# Design review: an antibody Fv against an McjB domain protein

The target was the microcin J25-processing protein McjB C-terminal domain-containing protein from Actinomycetes, possibly one domain of it.

Target sequence: MNRPLDAARPRLSPRRRLPARTAVAAACLLARLSPRHLRAVLSLLRRGARPATHDQALAARRDVTATSTLCAGRYCLQRSLAVVLLCRLRGTWPAWCTGVRMPPFAAHAWVEVDGRPVGEPEDVATYHVLITVPPK

Starting heavy and light chains, each numbered sequentially: VH: EVQLVESGGGLVQPGRSLRLSCTTSGFTFSKFGMSWFRQAPGKGLEWVGFIENSSYGSTAEYAAFVKGRFTISRDDSRSIAYLQMTSLKPEDTAVYYCSRQLDPKDLNEYWGQGTLVTVSS VL: DILMTQTPLSLSVTPGQPASISCKSSQSLLYWGVLNPLYWYLQKPGQSPQLLIYEASKRASGVPERFSGSGSGTDFTLKIRRVEAEDVGVYYCMQVLQTPLTFGQGTKVEIK

Here is the predicted structure of the unmutated complex.
């Protein structure tokens, strides 16, 4: 082959792909809510879920980005929401976080386990947290 | 322990060029955006531009008065930010400051001491 | 461009008395219903500017509690509960919501 590439991961099976697509669709709807309503909805949804492990949150993140080019790209709010929703479908909850940095002004959304961002570049530590919905 | 030191200022004739340096220490330079500001003698503060960290491609933005005359760049391996000024005008006479983006860990935005640029014949 | 307007432009204060500086923006700075990206700086005589307040109301590290920021949207206020001699200098507000970043004109605070 002219350009051998490492096969990082196989495509998701239908059993993994459908829940991930469902979580992405729901996340896109939730992303339209005001911060007050979003916090309230997420606080309700986390009820009954166990705290996620880092591996569980990372696996959910990988499934979300594998099934959605939107969530693989710059749509961090939708991605972070899809990750928590998918974790919830699997019985767990990571901390959902939003934050800002400035100057220059930028906003970001991500998930954390035990205070560590999951699947994020190191510069996420330079963000000031605005809103978080942690495990109960 | 965070330090920023501007250098490269001086007296230059209109139409000439000058490169300012902002040498930094005491933090992980590559993780932060950097800004340039200026203050004409006896006047208020004015934003010149900023440059993003490398995670965002080190892209720069500028105030309108720059009109393509200034270029902001960075060298992450040496922890230095640069302001390349060309086609200098008397109205560019000012003290120039560099500044590090606010860090949530130390809750501060650090500024250098400034370097004076005088554009006069 | 977001225009920032400070009042007053000059303020003479007896030591121990309060001081208040207003900053108004030409458009709302409120981001996502929760954040006001508005900074306050002090430039003491002969020094570079130093950050006092970020996000309209949060004190930077090492800033005395006598400094407080408040306001939202277009109207912001910096208050000094009891002015001390070391508080002399020029105070600036700056919006950091969008480029170009813009400052108010400055407020010179003096002790009388």
């Amino acid at each position: 082959m002219n350009r051998p590439l490492d096969a990082a991961r196989p495509r998701l099976s239908p059993r993994r792909r459908l829940p991930a697509r469902t979580a992405v669709a729901a996340a896109c709807l939730l992303a339209r809510l005001s911060p007050r309503h979003l916090r309230a909805v997420l606080s309700l949804l986390r009820r009954g879920a166990r705290p996620a492990t880092h591996d569980q949150a990372l696996a959910a993140r990988r499934d979300v980005t594998a099934t959605s080019t939107l969530c693989a790209g710059r749509y961090c709010l939708q991605r972070s929401l899809a990750v928590v929703l998918l974790c919830r479908l699997r019985g767990t909850w990571p901390a959902w976080c939003t934050g800002v940095r400035m100057p220059p002004f930028a906003a970001h959304a991500w998930v954390e386990v035990d205070g560590r961002p999951v699947g994020e570049p190191e510069d996420v530590a330079t963000y000031h947290v605005l809103i978080t919905v942690p495990p109960k | 322990e965070v330090q920023l030191v501007e250098s490269g200022g001086g007296l230059v004739q209109p139409g000439r060029s000058l490169r300012l340096s902002c040498t930094t220490s005491g933090f992980t330079f590559s993780k932060f955006g950097m800004s340039w500001f200026r203050q004409a003698p006896g006047k208020g503060l004015e934003w010149v531009g900023f440059i993003e960290n490398s995670s965002y491609g080190s892209t720069a933005e500028y105030a309108a008065f720059v009109k393509g005359r200034f270029t902001i760049s960075r060298d992450d391996s040496r922890s230095i930010a640069y302001l390349q000024m060309t086609s200098l005008k008397p109205e560019d006479t000012a003290v120039y400051y560099c500044s590090r983006q606010l860090d949530p860990k130390d809750l501060n935005e650090y500024w250098g001491q400034g370097t004076l640029v005088t554009v006069s014949s | 461009d977001i225009l920032m307007t400070q009042t007053p432009l000059s303020l003479s204060v007896t030591p121990g008395q309060p001081a208040s500086i207003s900053c108004k923006s030409s458009q709302s700075l409120l981001y996502w219903g929760v954040l006001n990206p508005l900074y306050w700086y002090l430039q003491k005589p002969g020094q570079s500017p130093q950050l006092l307040i970020y996000e309209a109301s949060k004190r930077a590290s090492g800033v005395p509690e006598r400094f407080s920021g408040s306001g939202s949207g277009t109207d912001f206020t910096l208050k000094i509960r009891r002015v001390e001699a070391e508080d002399v200098g020029v105070y600036y507000c700056m919006q950091v919501l969008q480029t170009p970043l813009t400052f108010g004109q400055g407020t010179k605070v003096e002790i009388k």

All structures and outcomes here were predicted by computation, and none was measured.

## 1. Heavy tyrosine 56 to phenylalanine

Heavy Tyr56, in CDR-H2, lay against target Arg101 and hydrogen-bonded to target Tyr127. With phenylalanine there, the binder was predicted to bind about as avidly as the starting template, which was kept. The ring only grazed target Arg101, Asp123 and Tyr127. New hydrogen bonds, from heavy Gln101 to target Arg101 and light Glu55 to target His128, may have compensated.

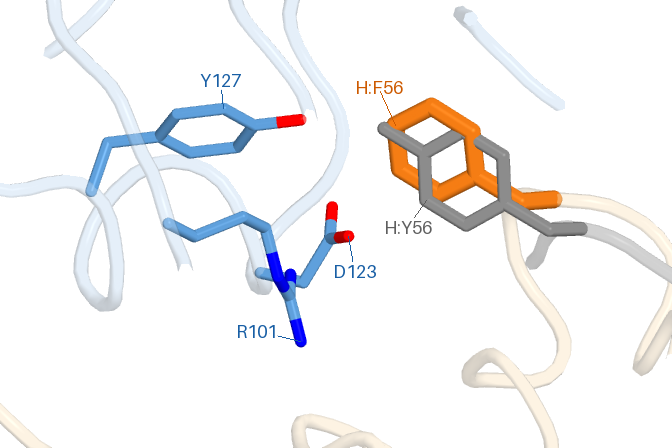
Heavy tyrosine 56 (gray) to phenylalanine (orange), with target Arg101, Asp123 and Tyr127 (blue). Only one of the repeated predictions is pictured each time, with dashes for its possible hydrogen bonds; only those that persist from model to model count as bonds in the text.

## 2. Heavy glutamate 52 and tyrosine 56 to leucine; light tyrosine 39 to phenylalanine

Heavy Glu52 formed a salt bridge with target Arg101, which heavy Tyr56 also touched, and light Tyr39 hydrogen-bonded to the target Met102 backbone. I judged this design a predicted loser for binding. The leucines kept some packing, but light Phe39 made no lasting contact. Stripping out the polar groups probably did the damage.

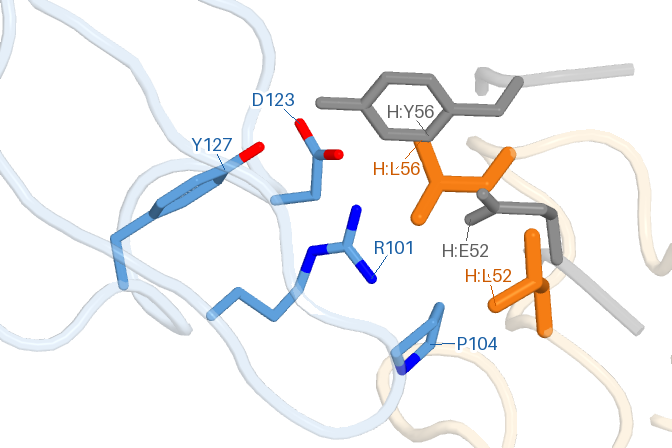
Heavy glutamate 52 and tyrosine 56 to leucine, with target Arg101, Pro104, Asp123 and Tyr127.

## 3. Heavy glutamate 52 to aspartate

Besides pairing with target Arg101, heavy Glu52 in CDR-H2 touched target Pro104. The aspartate mutant was expected to bind more avidly than the template, and replaced it. Both contacts survived, and light Leu97 met target Phe105. The shorter acid may have held the same charge pair with less flexibility.

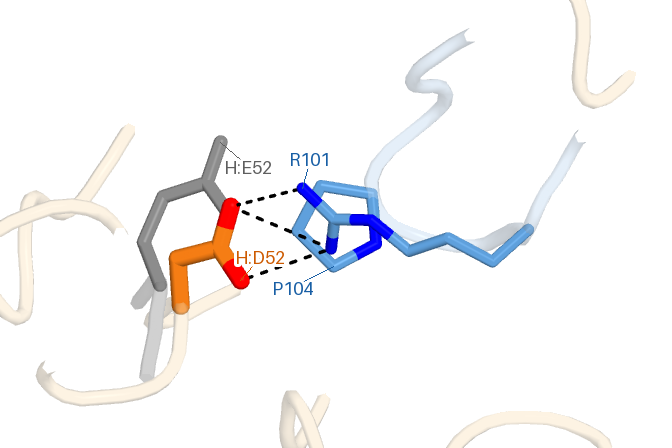
Heavy glutamate 52 to aspartate, with target Arg101 and Pro104.

## 4. Heavy phenylalanine 32 to leucine and proline 104 to phenylalanine; light tyrosine 54 to phenylalanine

Heavy Phe32 touched target Thr126, light framework Tyr54 touched target His128, and heavy Pro104 touched both. With these swaps in place, modelled binding was about the same, and the template stayed. Heavy Leu32 kept its contact, while heavy Phe104 bonded backbone to backbone with target Thr126 and covered target Tyr127 and His128. That perhaps offset light Phe54 and heavy Leu102 leaving the histidine.

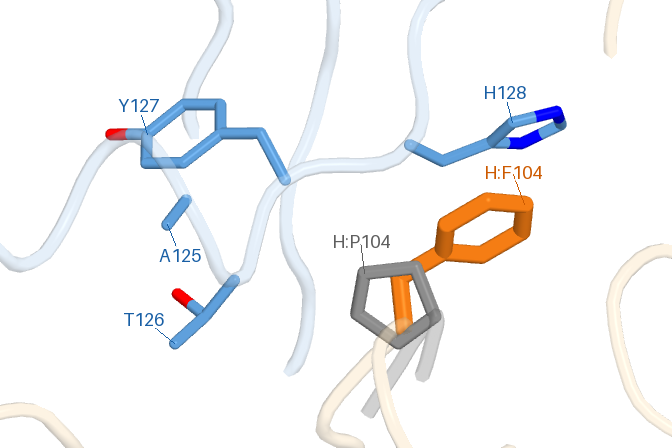
Heavy proline 104 to phenylalanine, with target Ala125 through His128.

## 5. Heavy serine 35 to histidine, tyrosine 56 to asparagine and proline 104 to glutamine

Heavy Ser35 brushed target Pro103; heavy Tyr56 engaged target Arg3, Arg101, Ala106 and Tyr127; heavy Pro104 rested on target Thr126 and His128. Against the template, predicted binding was far weaker. The new residues hydrogen-bonded to target Pro103, Asp123 and His128, respectively, but those bonds apparently could not replace the lost ring contacts.

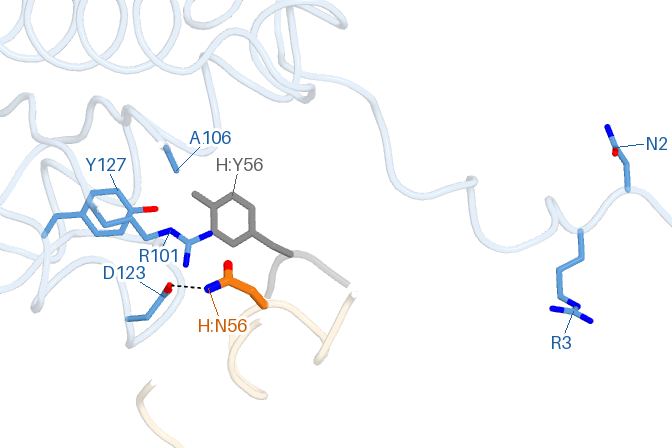
Heavy tyrosine 56 to asparagine, with target Arg3, Arg101, Ala106, Asp123 and Tyr127.

## 6. Heavy leucine 102 to phenylalanine

Heavy Leu102, in CDR-H3, sat against target His128. The binder with phenylalanine was predicted to bind less avidly than the template. Heavy Phe102 gained a backbone hydrogen bond with target Met102, but light Tyr39 lost its bond there, and both heavy Phe102 and light Tyr54 came off target His128. The bulkier ring probably disturbed the local fit.

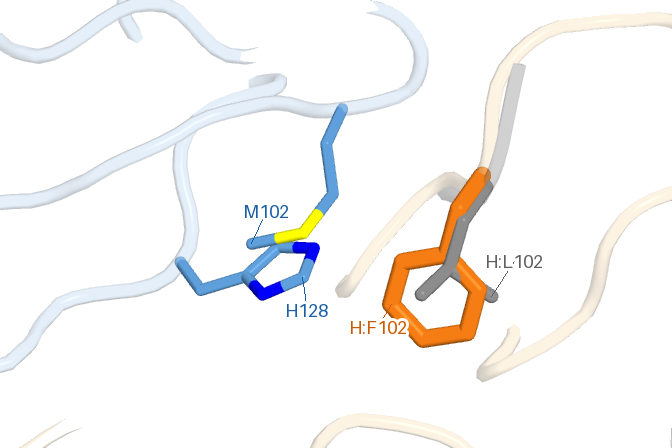
Heavy leucine 102 to phenylalanine, with target Met102 and His128.

## 7. Heavy asparagine 53 to lysine and glutamine 101 to glutamate; light tryptophan 32 to glycine

Heavy Asn53 hydrogen-bonded to target Asp123, heavy Gln101 touched target Pro103, and light Trp32 in CDR-L1 covered target Pro35, Thr98 and Ile131. I rated this design a predicted loser by a wide margin. Its placement on the target was too uncertain to assign contacts, so lost tryptophan packing was only one possible cause.

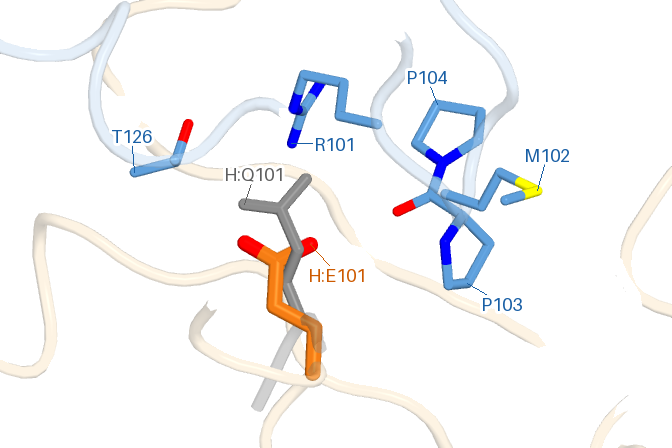
Heavy glutamine 101 to glutamate, with target Arg101 through Pro104 and Thr126.

## 8. Heavy glutamate 109 to aspartate; light tyrosine 54 to histidine and leucine 97 to glutamate

Heavy Glu109 skimmed target Pro103, light Tyr54 met target His128, and light Leu97 in CDR-L3 leaned on target Phe105. The mutant was expected to bind far less avidly than the template. Heavy Asp109 and light His54 held no stable contact, and light Glu97 scarcely reached the phenylalanine. Lost packing and a charge beside a nonpolar ring likely contributed.

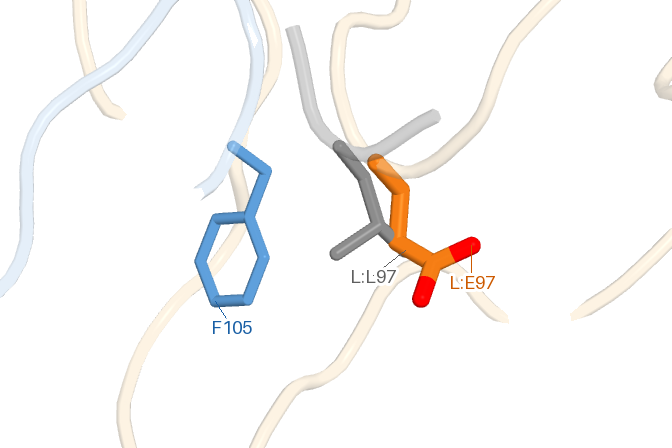
Light leucine 97 to glutamate, with target Phe105.

## 9. Heavy lysine 31 to leucine and leucine 102 to phenylalanine; light proline 37 to tyrosine

Heavy Lys31 grazed target Glu122, Asp123 and Thr126, heavy Leu102 touched target His128, and light Pro37 touched target Met102. With these swaps in place, computed binding was far worse. Heavy Leu31 settled on target Glu122 and Asp123, and light Tyr37 on target Val100, Met102 and Phe105. However, as in design 6, the light Tyr39 bond and packing around target His128 were lost, suggesting crowding by the added rings.

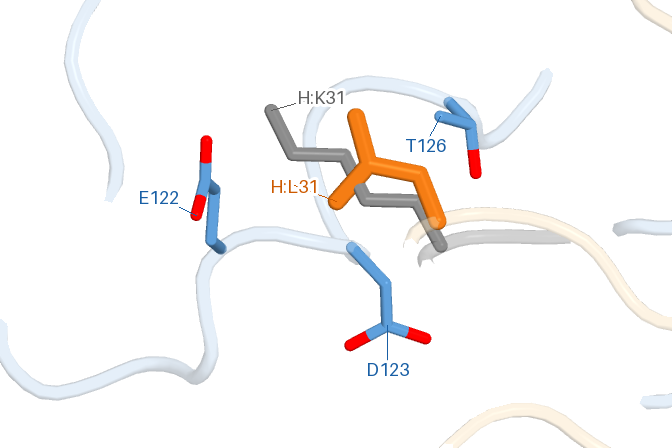
Heavy lysine 31 to leucine, with target Glu122, Asp123 and Thr126.

## 10. Heavy glycine 33 to serine and aspartate 52 to asparagine; light leucine 35 to isoleucine

Heavy Gly33 in CDR-H1 brushed target Pro103 and Pro104, heavy Asp52 paired with target Arg101, and light Leu35 touched target Val100 and Leu130. Against the template, predicted binding was stronger, and this design took its place. Heavy Asn52 hydrogen-bonded to the arginine, and light Ile35 kept only target Leu130. New hydrogen bonds joined heavy Ser33 and Leu102 to the target backbone at Pro103 and Met102, and heavy Gln101 to target Thr126, plausibly outweighing the lost salt bridge.

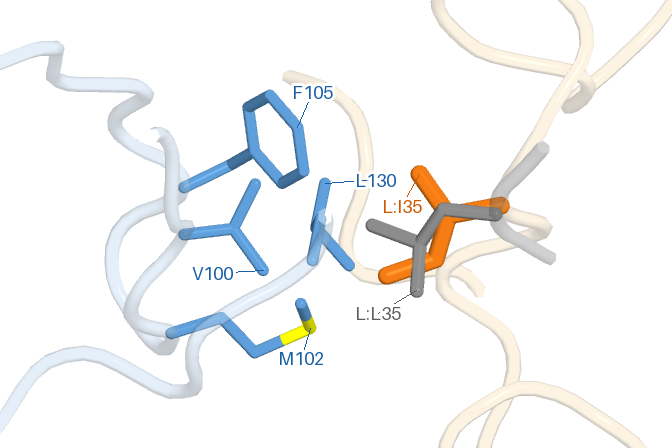
Light leucine 35 to isoleucine, with target Val100, Met102, Phe105 and Leu130.

## 11. Heavy asparagine 52 to arginine, leucine 102 to asparagine and proline 104 to glycine

Heavy Asn52 bonded to target Arg101, heavy Leu102 engaged target Met102 and His128, and heavy Pro104 touched target Thr126 and His128. I called this a large predicted loss for binding. Heavy Arg52 found no steady partner, heavy Asn102 made only glancing contact, and heavy Gly104 offered just a backbone bond to target His128. Repulsion between arginines and a looser CDR-H3 were plausible causes.

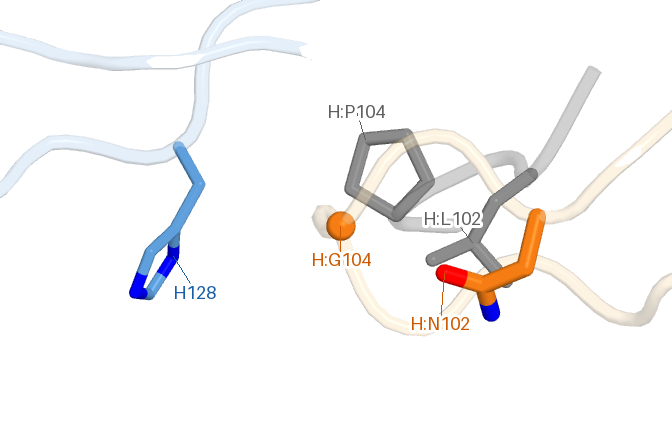
Heavy leucine 102 to asparagine and proline 104 to glycine near target His128, with the old binder overlaid on the new pose.

## 12. Heavy asparagine 53 to serine; light tryptophan 32 to aspartate and leucine 97 to proline

Heavy Asn53 bonded to target Asp123, light Trp32 covered target Pro35, Thr98 and Ile131, and light Leu97 now only grazed target Phe105. The mutant was expected to bind far less avidly than the template. Heavy Ser53 kept the bond and light Pro97 the faint contact, but light Asp32 merely brushed target Pro35. A small acid probably suited this largely nonpolar patch poorly, though that swap was not isolated.

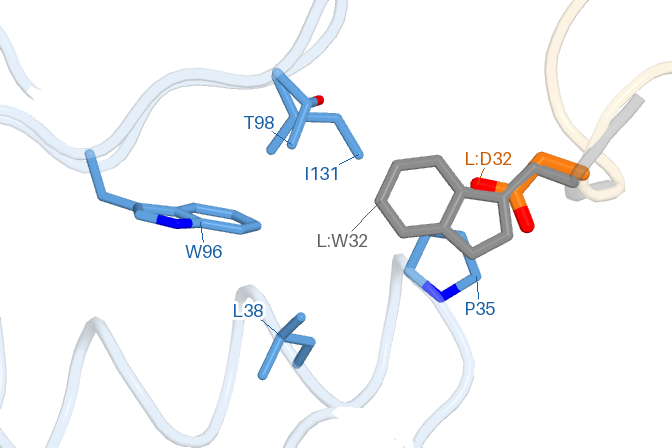
Light tryptophan 32 to aspartate, with target Pro35, Leu38, Trp96, Thr98 and Ile131.

## 13. Heavy tyrosine 56 to aspartate; light tryptophan 32 and isoleucine 35 to leucine

Heavy Tyr56 engaged target Arg101 and Tyr127, light Trp32 covered the same patch, and light Ile35 touched target Leu130. With these swaps in place, modelled binding was worse. Heavy Asp56 formed a salt bridge with target Arg101 but sat near the like-charged target Asp123. Light Leu32 reached only target Pro35, while light Leu35 regained target Val100. Repulsion and reduced coverage may have outweighed the gains.

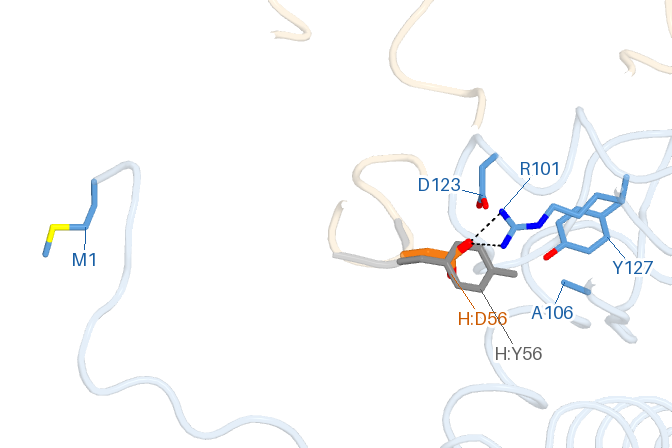
Heavy tyrosine 56 to aspartate, with target Arg101, Asp123 and Tyr127.

## 14. Heavy lysine 31 to leucine and asparagine 52 to aspartate; light glycine 33 to glutamate

Heavy Lys31 skimmed target Glu122, Asp123 and Thr126, heavy Asn52 bonded to target Arg101, and light Gly33 had no lasting contact. Against the template, predicted binding was stronger, and all three swaps were kept. Heavy Leu31 lay against target Glu122 and Asp123, heavy Asp52 restored the salt bridge, and light Glu33 met target Pro35. Any of these could have helped.

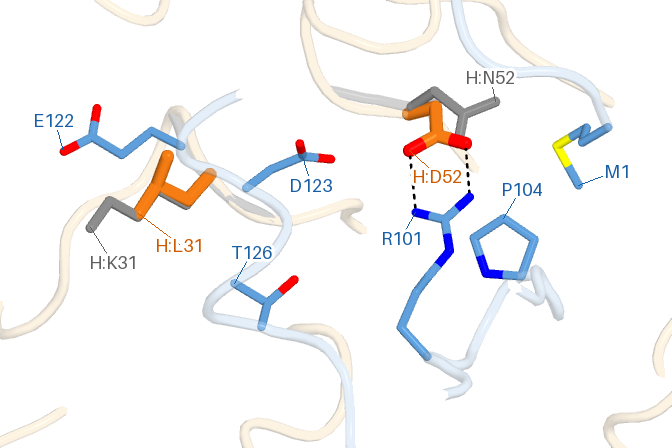
Heavy lysine 31 to leucine and asparagine 52 to aspartate, with target Arg101, Pro104, Glu122, Asp123 and Thr126.

## 15. Heavy phenylalanine 32 to serine and tyrosine 56 to tryptophan; light tyrosine 31 to aspartate

Heavy Phe32 touched target Thr126; heavy Tyr56 engaged target Asn2, Arg3, Arg101, Ala106 and Tyr127; light Tyr31 lay on target Phe105 and Ala107. This binder was predicted to bind far less avidly than the template. Heavy Ser32 lost contact, heavy Trp56 only hydrogen-bonded to target Asp123, and light Asp31 kept just target Phe105. The combined loss of aromatic packing was the likely cause.

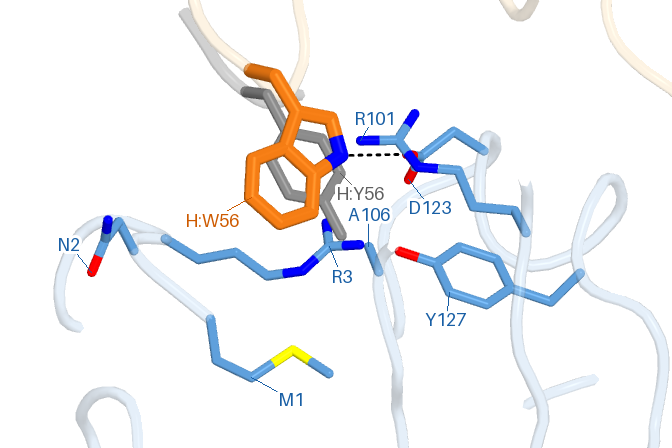
Heavy tyrosine 56 to tryptophan, with target Asn2, Arg3, Arg101, Ala106, Asp123 and Tyr127.

## What the predictions favored

Design 14 was the best, with a confidently modelled interface and far better predicted binding than the start. It carried heavy Leu31, Ser33 and Asp52 with light Glu33 and Ile35.

Final sequences: VH: EVQLVESGGGLVQPGRSLRLSCTTSGFTFSLFSMSWFRQAPGKGLEWVGFIDNSSYGSTAEYAAFVKGRFTISRDDSRSIAYLQMTSLKPEDTAVYYCSRQLDPKDLNEYWGQGTLVTVSS VL: DILMTQTPLSLSVTPGQPASISCKSSQSLLYWEVINPLYWYLQKPGQSPQLLIYEASKRASGVPERFSGSGSGTDFTLKIRRVEAEDVGVYYCMQVLQTPLTFGQGTKVEIK

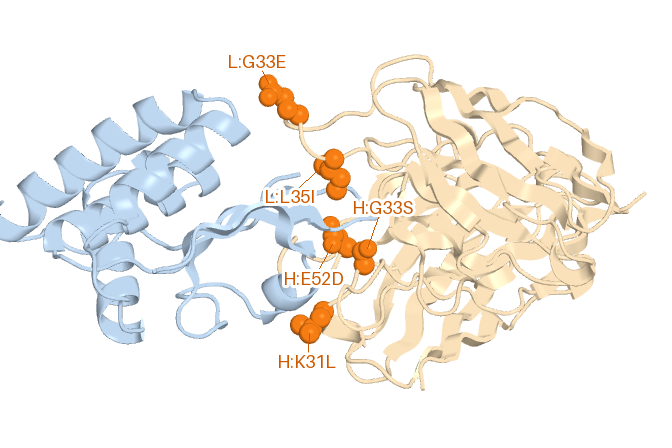
The final complex, with the target pale blue, the binder pale orange and changed side chains as orange spheres.

Along the target's Arg101 to Phe105 stretch, the predictions favored a short acid at heavy 52, the only gain isolated by a single swap, although asparagine was tolerated. They also favored hydroxyls at heavy 33 and light 39 to meet the target backbone, with nonpolar light Pro37 and Leu97 alongside. The best design kept heavy Tyr56 for both packing and hydrogen bonding, light Trp32 across target Pro35, Leu38, Thr98 and Ile131, and light Tyr31 on target Phe105. Heavy Phe32, Leu102 and Pro104 supplied nonpolar cover for target Thr126 and His128.

The predictions disfavored phenylalanine at heavy 102. Grouped swaps argued, less certainly, against shrinking light Trp32, arginine at heavy 52, acids at light 31 or 97, glycine or glutamine at heavy 104, and every replacement tried for heavy Tyr56 except phenylalanine.